# Reshaping a nanobody against a dioxygenase LigA domain

Our target was a protein from Alphaproteobacteria containing the LigA subunit domain of the extradiol ring-cleavage dioxygenase LigAB. The site was a largely hydrophobic surface formed by helices and their connecting loops.

The target sequence: MTQIATERALWDVTSGPDKIQQYMADPDAFLAPYGMSDEEKALMKEKNVKALADQGHSHMLLMLFFVAVSGGFSALPEYLGALNGPAQ

The starting binder, a nanobody of 121 residues: QVQLQESGGGLVQAGGSLRLSCAASGRTSSIAITGWYRQAPGKERELVATIAINGLIEYADSVRGRFTIARDNAKNTVYLQMNSLNPEDTAVYYCNAWVYRSSSNPFYEYWGQGTQVTVSS

A model of the two together, with the target as the first chain:
């Protein structure tokens, strides 16, 4: 029952440069107020967009999150590669 | 399934301004990111500015403070306002879009044909 919380967190990280900076400086503090599972928090911190997508999270939100925390939109090919990573 | 048409290029004196337009047609509701790239003769194509569907904007350091990207969703058009132009801004400017398609092939990249911007000293 944490899918809505995780998608709210994904959206909020990407809502502006200040939020991106807050998240990058201390992801645990940023994620603490959301009702996310420890697994979902770990997946976000690891940038494991493949696993988050497999859990049914929005590809659009995951792409925006990934590029925001990976140095900008030039990272989009890396995001596509991460989605095609090995199955767990 | 997405077509991009650039306009607004031309010749301008240093210190001048131009506004580029990128009109999108087709399945525009799935566009995630629209951006401007530029390529000067003999150089690699480089990012100028991007705007994402959630409103996040990114600028290259060389244009920050001089160029502004904006989107008009009603017209499916992205604008690049270029102020304080200098000869180093001379290039072909390309509109680019990343479009969400499906979970198995999530994003496709589309390019316009380019519009020439020439800044004379």
């Amino acid at each position: 029952m944490t899918q809505i919380a995780t998608e709210r967190a994904l959206w909020d990280v990407t809502s502006g440069p200040d939020k991106i900076q807050q998240y990058m400086a201390d992801p645990d503090a940023f994620l603490a107020p959301y009702g996310m599972s420890d697994e979902e928090k770990a997946l976000m911190k690891e940038k494991n967009v493949k696993a988050l997508a497999d859990q049914g999270h929005s590809h659009m939100l995951l792409m925006l999150f990934f590029v925001a925390v990976s140095g900008g939109f030039s990272a989009l090919p890396e995001y596509l590669g991460a989605l095609n990573g090995p199955a767990q | 399934q997405v077509q991009l048409q650039e306009s607004g290029g031309g010749l301008v004196q240093a210190g001048g301004s131009l506004r580029l337009s990128c009109a999108a047609s087709g399945r525009t509701s799935s566009i995630a990111i629209t951006g401007w790239y530029r390529q000067a003769p003999g150089k690699e194509r480089e990012l100028v500015a991007t705007i994402a569907i959630n409103g996040l904007i990114e600028y290259a350091d060389s244009v920050r403070g001089r160029f502004t990207i904006a989107r008009d969703n009603a017209k499916n058009t992205v604008y690049l306002q270029m102020n304080s132009l200098n000869p180093e801004d001379t290039a072909v400017y390309y509109c680019n879009a990343w479009v969400y398609r499906s979970s198995s092939n999530p994003f496709y990249e589309y390019w316009g044909q380019g519009t020439q911007v020439t800044v004379s000293s």

Every structure and outcome here came from computed predictions, and none was measured. Numbering runs sequentially along each chain, without an antibody scheme.

At the start, all three binding loops took part. CDR1 rested on target Met60, Met63 and Phe73, CDR2 reached residues including target Thr14, Leu64 and Phe73, and CDR3 covered target His59 and the helix bearing Tyr79 and Leu80. Each mutant was built on the running best and compared with it.

## Mutant 1: Ala52 to Tyr and Ser103 to Arg

Two changes were made to the binder: Ala52 to Tyr and Ser103 to Arg. The predicted outcome for binding was a large improvement.

In CDR2, alanine had only grazed target Leu64. Tyrosine spread across target Met63, Leu64 and Val67 and hydrogen-bonded to the backbone of Phe73, although binder Thr50 lost its contact with that residue. In CDR3, serine had scarcely reached target His59. Arginine lay against it and formed hydrogen bonds to it and to the backbone of target Ala53 and His57.

Both larger side chains probably filled unused space while supplying polar partners for the target's backbone, but their contributions could not be separated. This mutant became the running best.

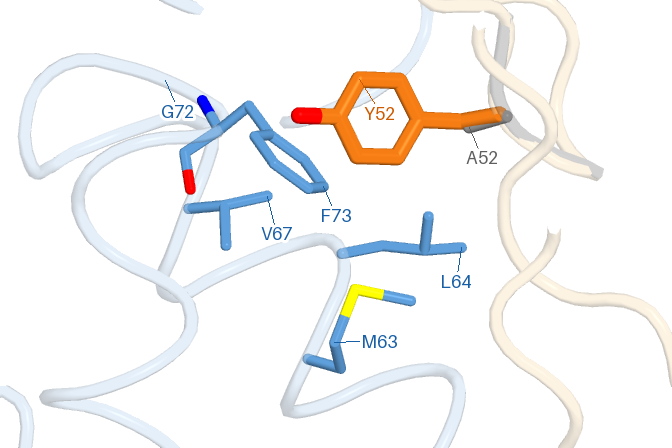
Ala52 to Tyr, with the old side chain gray, the new one orange, and target Met63, Leu64, Val67, Gly72 and Phe73 blue. Here and below, any dashes link polar atoms that lie close in one sampled model; some don't hold up in repeat predictions, and the text doesn't count them.

## Mutant 2: Glu58 to Asn and Arg103 to Asp

Following Glu58 to Asn and Arg103 to Asp, predicted binding was greatly reduced. The binder could not be placed reliably, leaving us only the old contacts to reason from. Glu58 in CDR2 had touched target Gly72 and hydrogen-bonded to the backbone of Phe73, which a shorter asparagine might not reach. Aspartate, short and negative, could not donate hydrogen bonds as arginine had.

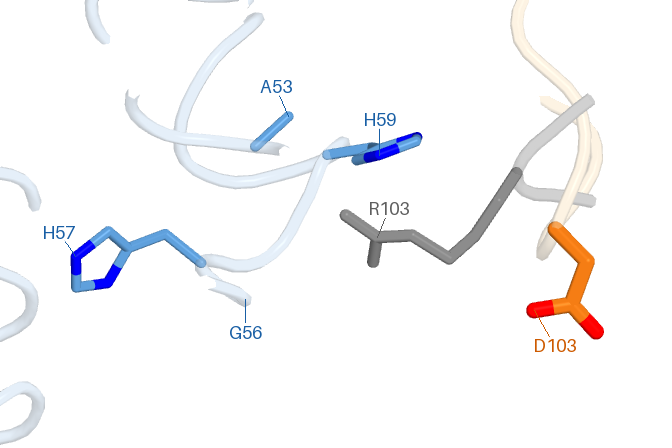
Arg103 to Asp, beside target Ala53, Gly56, His57 and His59.

## Mutant 3: Ile33 to Val, Leu56 to Thr and Phe107 to Trp

Carrying Ile33 to Val, Leu56 to Thr and Phe107 to Trp, the binder was expected to attach more firmly.

In CDR3, tryptophan kept phenylalanine's contacts with target His59, Met60, Met63, Tyr79 and Leu80. It also hydrogen-bonded to Tyr79, something its ring NH allows and a phenyl ring does not. The other changes trimmed contacts: Val33 in CDR1 kept target Phe73 but released Met63 and Leu76, and Thr56 in CDR2 drew back from target Thr14. Nearby, binder Thr50 and Tyr52 settled against target Phe73.

Tryptophan was a plausible contributor, though it was not tested alone. All three changes entered the running best.

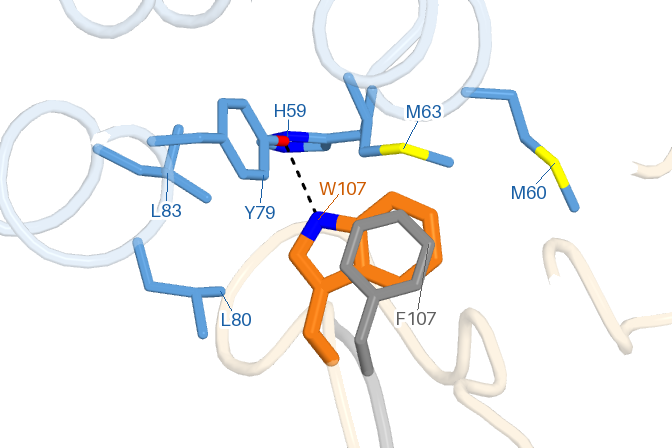
Phe107 to Trp, among target His59, Met60, Met63, Tyr79 and Leu80.

## Mutant 4: Val33 to Ile and Trp107 to Phe

Two changes restored earlier residues: Val33 to Ile and Trp107 to Phe. The computed outcome was a steep decline in binding, and no trustworthy arrangement of the complex emerged. Phenylalanine could not supply the hydrogen bond to target Tyr79. Notice, too, that this sequence differed from mutant 1 only by Thr56, suggesting that threonine was no asset in itself.

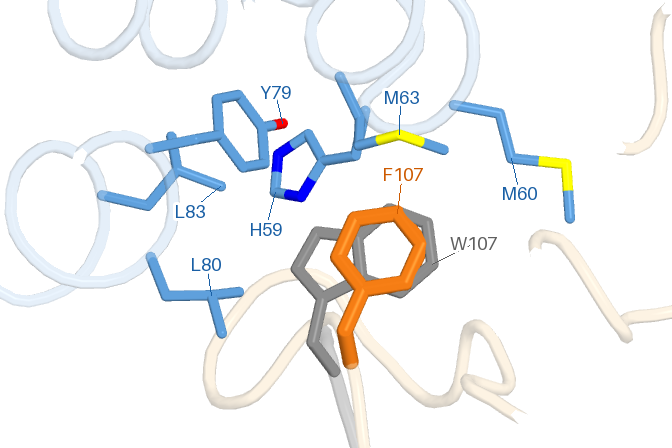
Trp107 to Phe, with target His59, Met63, Tyr79 and Leu80.

## Mutant 5: Ser30 to Thr and Ala32 to Val

After Ser30 to Thr and Ala32 to Val in CDR1, modelled binding was reduced. Position 30 lost its faint touch on target Met60, while valine kept alanine's contact with Met60 and added Met63. Farther away, the backbone hydrogen bond from binder Arg103 to target His59 disappeared. Extra bulk in one loop may have shifted the seating of another.

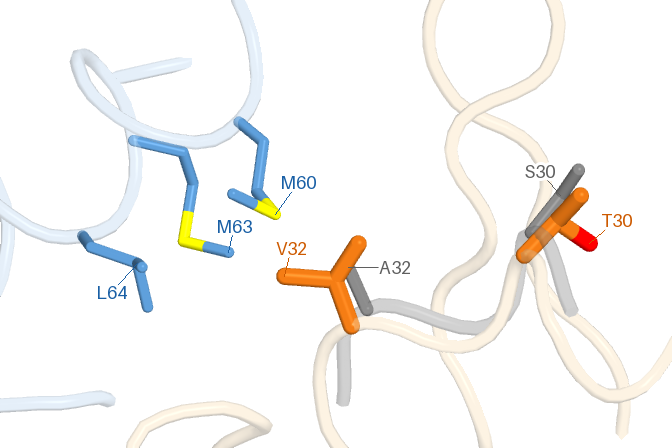
Ala32 to Val and Ser30 to Thr, near target Met60, Met63 and Leu64.

## Mutant 6: Tyr100 to Leu and Arg103 to Lys

With Tyr100 to Leu and Arg103 to Lys in CDR3, the binder was predicted to hold less firmly. Leucine preserved tyrosine's contact with target His59 and added Met60. Lysine, however, only brushed His59, and arginine's hydrogen bonds to target Ala53, His57 and His59 were gone. Positive charge alone seemed a poor substitute for arginine's flat group of hydrogen-bond donors.

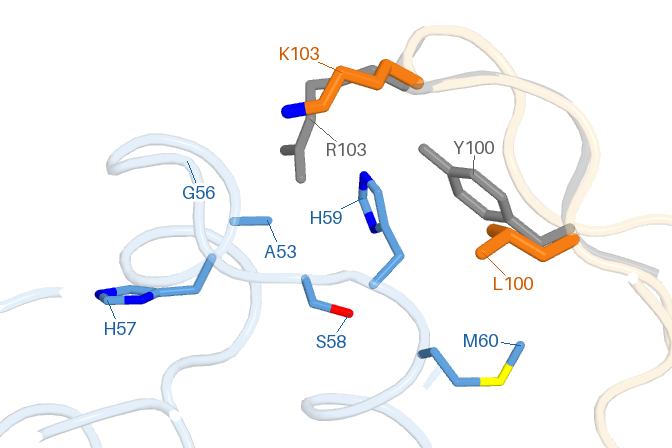
Arg103 to Lys and Tyr100 to Leu, with target Ala53, His57, His59 and Met60.

## Mutant 7: Val33 to Ile, Arg103 to Tyr and Trp107 to Phe

The binder received Val33 to Ile, Arg103 to Tyr and Trp107 to Phe. The predicted result was a large decline. Its position was too uncertain to read new contacts, but the changes removed both the arginine that bonded to target Ala53 and His57 and the tryptophan that bonded to target Tyr79.

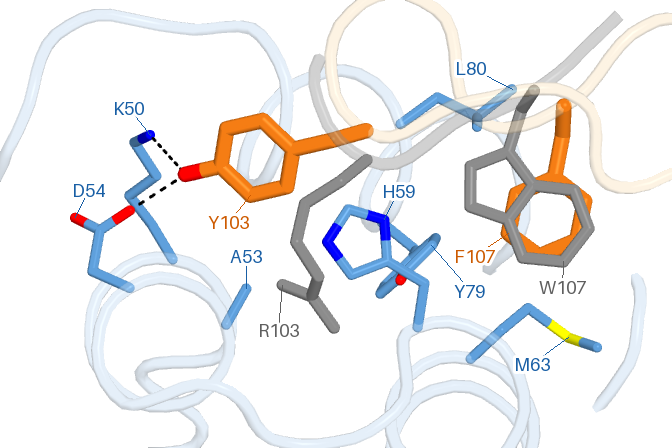
Trp107 to Phe and Arg103 to Tyr, with target Ala53, His59, Met63 and Tyr79.

## Mutant 8: Asn54 to Asp and Pro106 to Thr

Following Asn54 to Asp and Pro106 to Thr, computed binding fell sharply, with no dependable structure. Asn54 in CDR2 had leaned on target Leu64, and Pro106 in CDR3 on target His59. A charge beside leucine could have been costly, and losing proline's rigid ring could have loosened the loop.

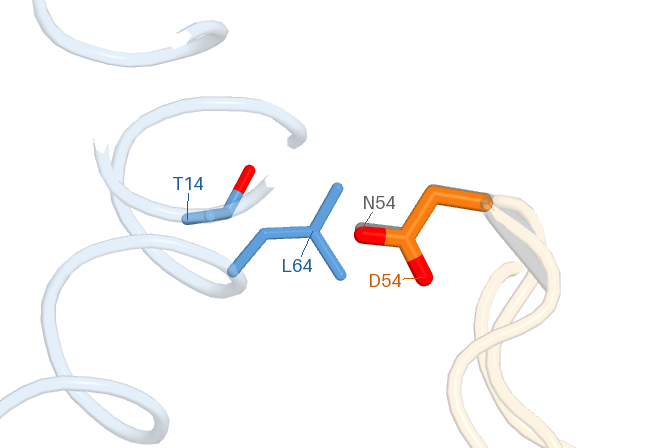
Asn54 to Asp, laid onto the earlier design's pose, near target Thr14 and Leu64.

## Mutant 9: Val33 to Ile, Ile57 to Thr and Trp107 to Phe

Carrying Val33 to Ile, Ile57 to Thr and Trp107 to Phe, the binder was expected to attach less firmly. Ile33 regained target Met63 and Leu76, while position 57 in CDR2 made no lasting contact before or after. Phe107 picked up target Leu83 but lost Met63 and the hydrogen bond to Tyr79, which may have outweighed the gains. The contacts did not explain why this decline was milder than that of mutant 4.

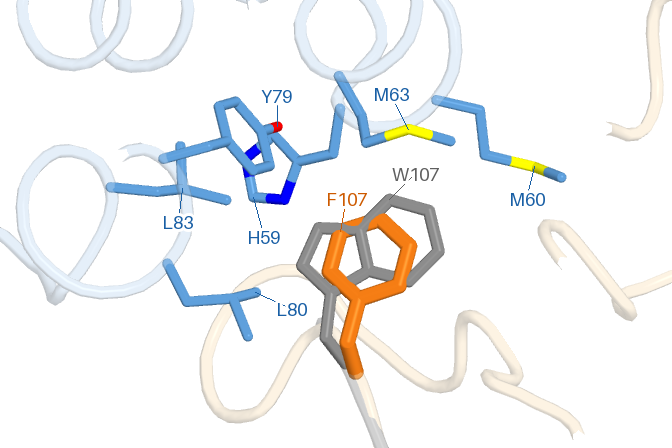
Trp107 to Phe, beside target Met63, Tyr79, Leu80 and Leu83.

## Mutant 10: Ile53 to Leu and Asn54 to Ser

Two changes were made in CDR2: Ile53 to Leu and Asn54 to Ser. The modelled outcome was a severe decline, and the binder found no convincing placement. Ile53 had fitted against target Met60 and Leu64, with Asn54 also on Leu64. Moving a branch point and shortening its neighbour may have spoiled that fit.

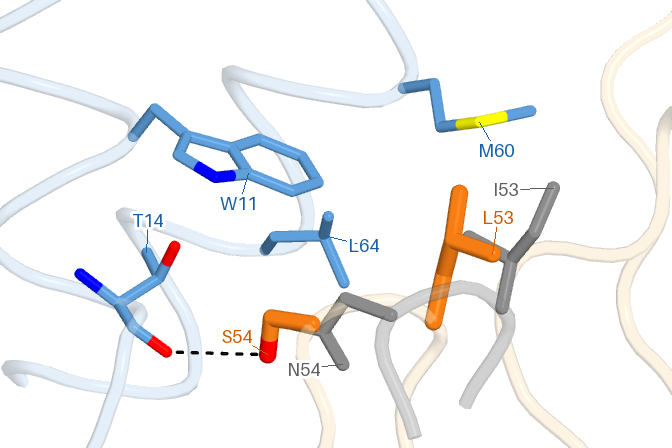
Asn54 to Ser and Ile53 to Leu, with target Trp11, Thr14, Met60 and Leu64.

## Mutant 11: Tyr52 to Glu and Trp107 to Phe

After Tyr52 to Glu and Trp107 to Phe, predicted binding was much weaker. The new geometry was unresolved. In the old one, glutamate would have put a charge among target Met63, Leu64, Val67 and Phe73, probably a poor exchange for an aromatic ring, on top of the loss of tryptophan.

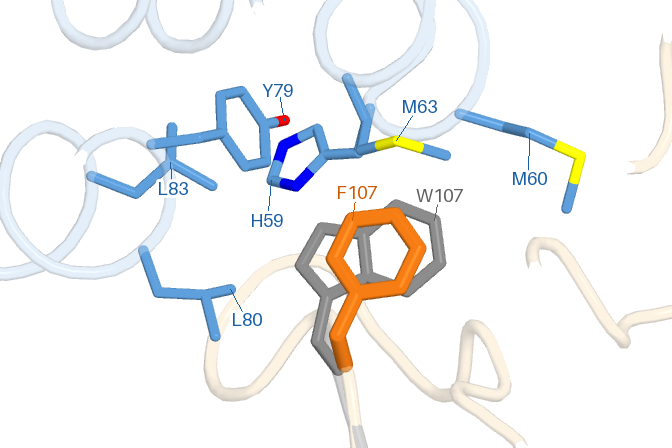
Trp107 to Phe, near target His59, Met60, Met63 and Tyr79.

## Mutant 12: Tyr52 to Ala and Trp107 to Phe

Bearing Tyr52 to Ala and Trp107 to Phe, the binder was predicted to attach far less firmly. Alanine still touched target Phe73 but gave up the bond to its backbone, along with Met63, Leu64 and Val67. Phe107 lost target Leu80 and the hydrogen bond to Tyr79. Even with no new charge, shrinking these aromatic residues together appeared costly.

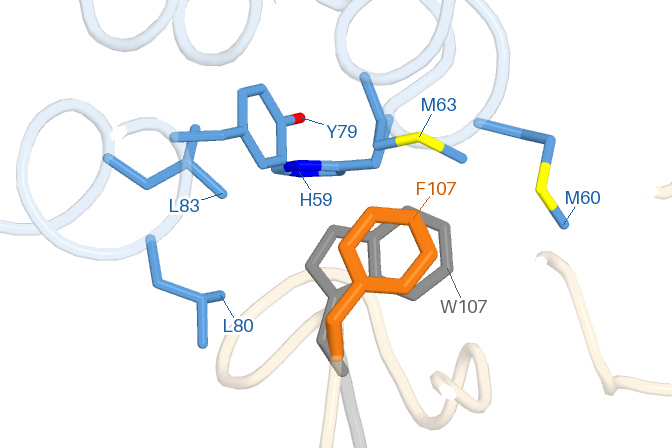
Trp107 to Phe, shown with target Met60, Met63, Tyr79 and Leu80.

## Mutant 13: Ser30 to Val and Arg103 to Leu

The next changes were Ser30 to Val and Arg103 to Leu. The computed outcome was a large decline, without a credible model of the complex. Ser30 had only skimmed target Met60, so the likelier cause was leucine's inability to replace arginine's hydrogen bonds, though neither change was isolated.

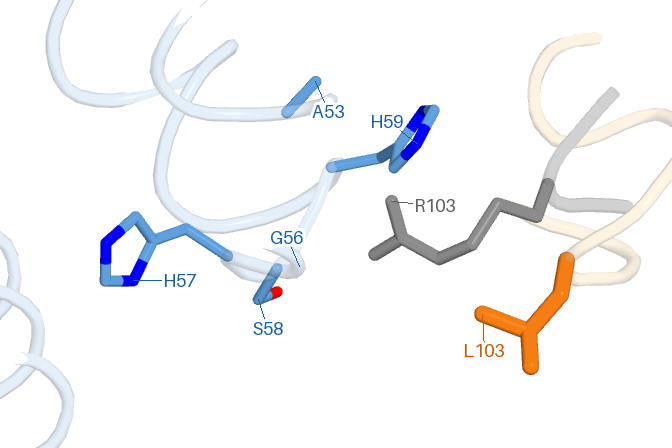
Arg103 to Leu, beside target Ala53, Gly56, His57 and His59.

## Mutant 14: Tyr52 to Met, Arg103 to His and Trp107 to Met

Following Tyr52 to Met, Arg103 to His and Trp107 to Met, modelled binding was greatly reduced. Met52 kept target Leu64, Val67 and Phe73 but lost Met63. His103 hardly reached target His59, and Met107 traded tryptophan's whole patch for target Leu76. None retained its predecessor's hydrogen bonds, suggesting that hydrophobic contact alone was insufficient.

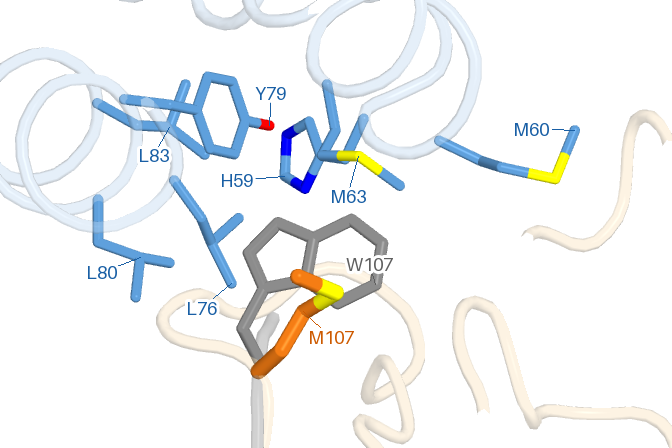
Trp107 to Met, among target His59, Met63, Leu76, Tyr79 and Leu80.

## Mutant 15: Ser30 to Phe, Ile31 to Lys and Ala32 to Ser

With Ser30 to Phe, Ile31 to Lys and Ala32 to Ser in CDR1, the binder was expected to hold much less firmly. Its placement remained uncertain. Of the old residues, only Ala32 had made a solid contact, with target Met60. A polar serine there, or the new bulk and charge beside it, might have been responsible.

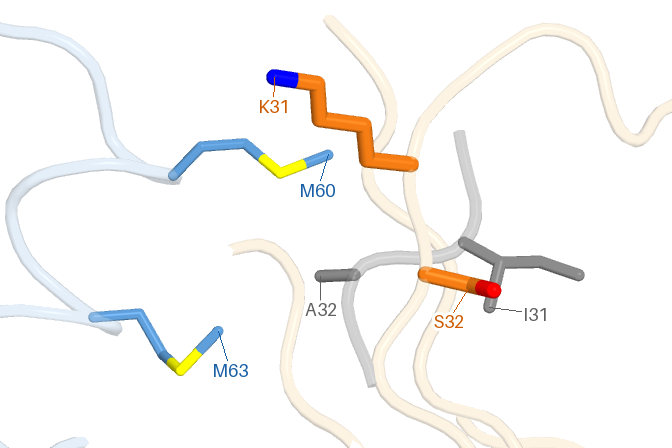
Ala32 to Ser and Ile31 to Lys, laid onto the earlier design's pose, near target Met60 and Met63.

## Mutant 16: Arg103 to Tyr and Ser104 to Thr

Two changes were made in CDR3: Arg103 to Tyr and Ser104 to Thr. The predicted outcome was a steep decline, again with no reliable complex. Ser104 had made no consistent contact, which pointed toward tyrosine being unable to reproduce arginine's bonds to the backbone of target Ala53 and His57.

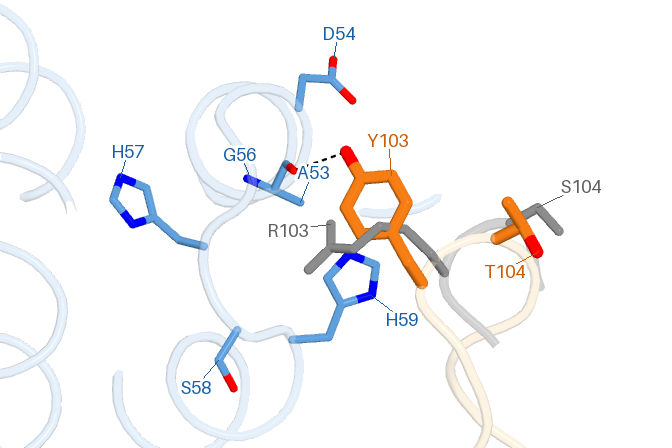
Arg103 to Tyr and Ser104 to Thr, with target Ala53, Gly56, His57 and His59.

## Mutant 17: Val33 to Ile and Thr56 to Asn

Following Val33 to Ile and Thr56 to Asn, predicted binding was enhanced. Isoleucine's extra carbon extended the contact from target Phe73 to Met63 and Leu76. Where threonine had merely grazed target Thr14, asparagine's longer amide hydrogen-bonded to its backbone, and binder Asn54 gained contact with target Trp11.

Either change could have helped. Every earlier return to Ile33 had also removed Trp107, so those declines probably said little against isoleucine. Both changes were kept.

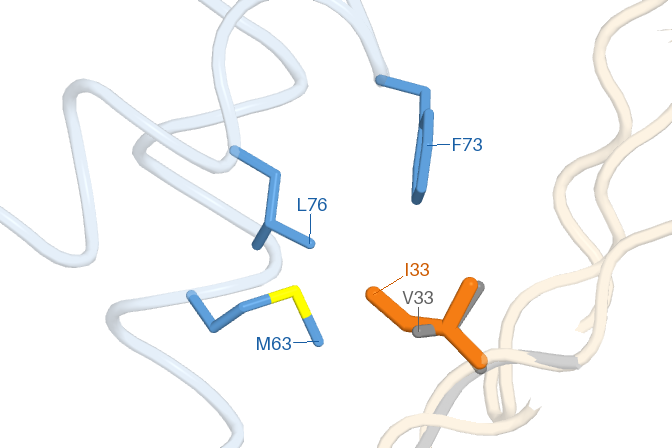
Val33 to Ile, against target Met63, Phe73 and Leu76.

## What this target wants from a binder

Mutant 17 was the best overall and was predicted to bind far better than the start. Its net changes were Ala52 to Tyr, Leu56 to Asn, Ser103 to Arg and Phe107 to Trp.

The final sequence: QVQLQESGGGLVQAGGSLRLSCAASGRTSSIAITGWYRQAPGKERELVATIYINGNIEYADSVRGRFTIARDNAKNTVYLQMNSLNPEDTAVYYCNAWVYRSRSNPWYEYWGQGTQVTVSS

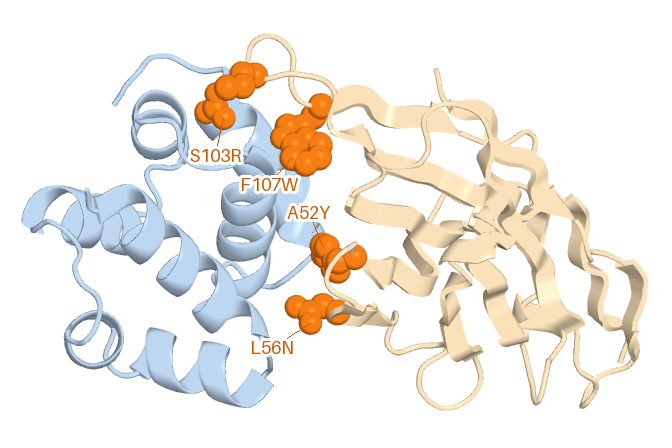
The whole final complex, with the target pale blue, the binder pale orange and the side chains that differ from the start as orange spheres.

The predictions favored large side chains that combined close packing with hydrogen bonding. Binder Tyr52 covered the hydrophobic patch around target Leu64 and bonded to the backbone of Phe73. Binder Trp107 bridged the target helices bearing Met63 and Tyr79, and binder Arg103 reached the backbone of target Ala53 and His57.

Around these, the favored binder had a hydrophobic isoleucine at 33, an amide at 56 and a small alanine at 32. It also retained Ile53, Asn54, Glu58, Tyr100 and Pro106. Because changes came in groups, each individual preference remained an inference.

The predictions argued against shrinking the binder's aromatic residues at 52 and 107, putting negative charge beside the hydrophobic patch, or adding bulk at positions 30 to 32. They also disfavored every mutant that replaced Arg103, even the one that kept its charge.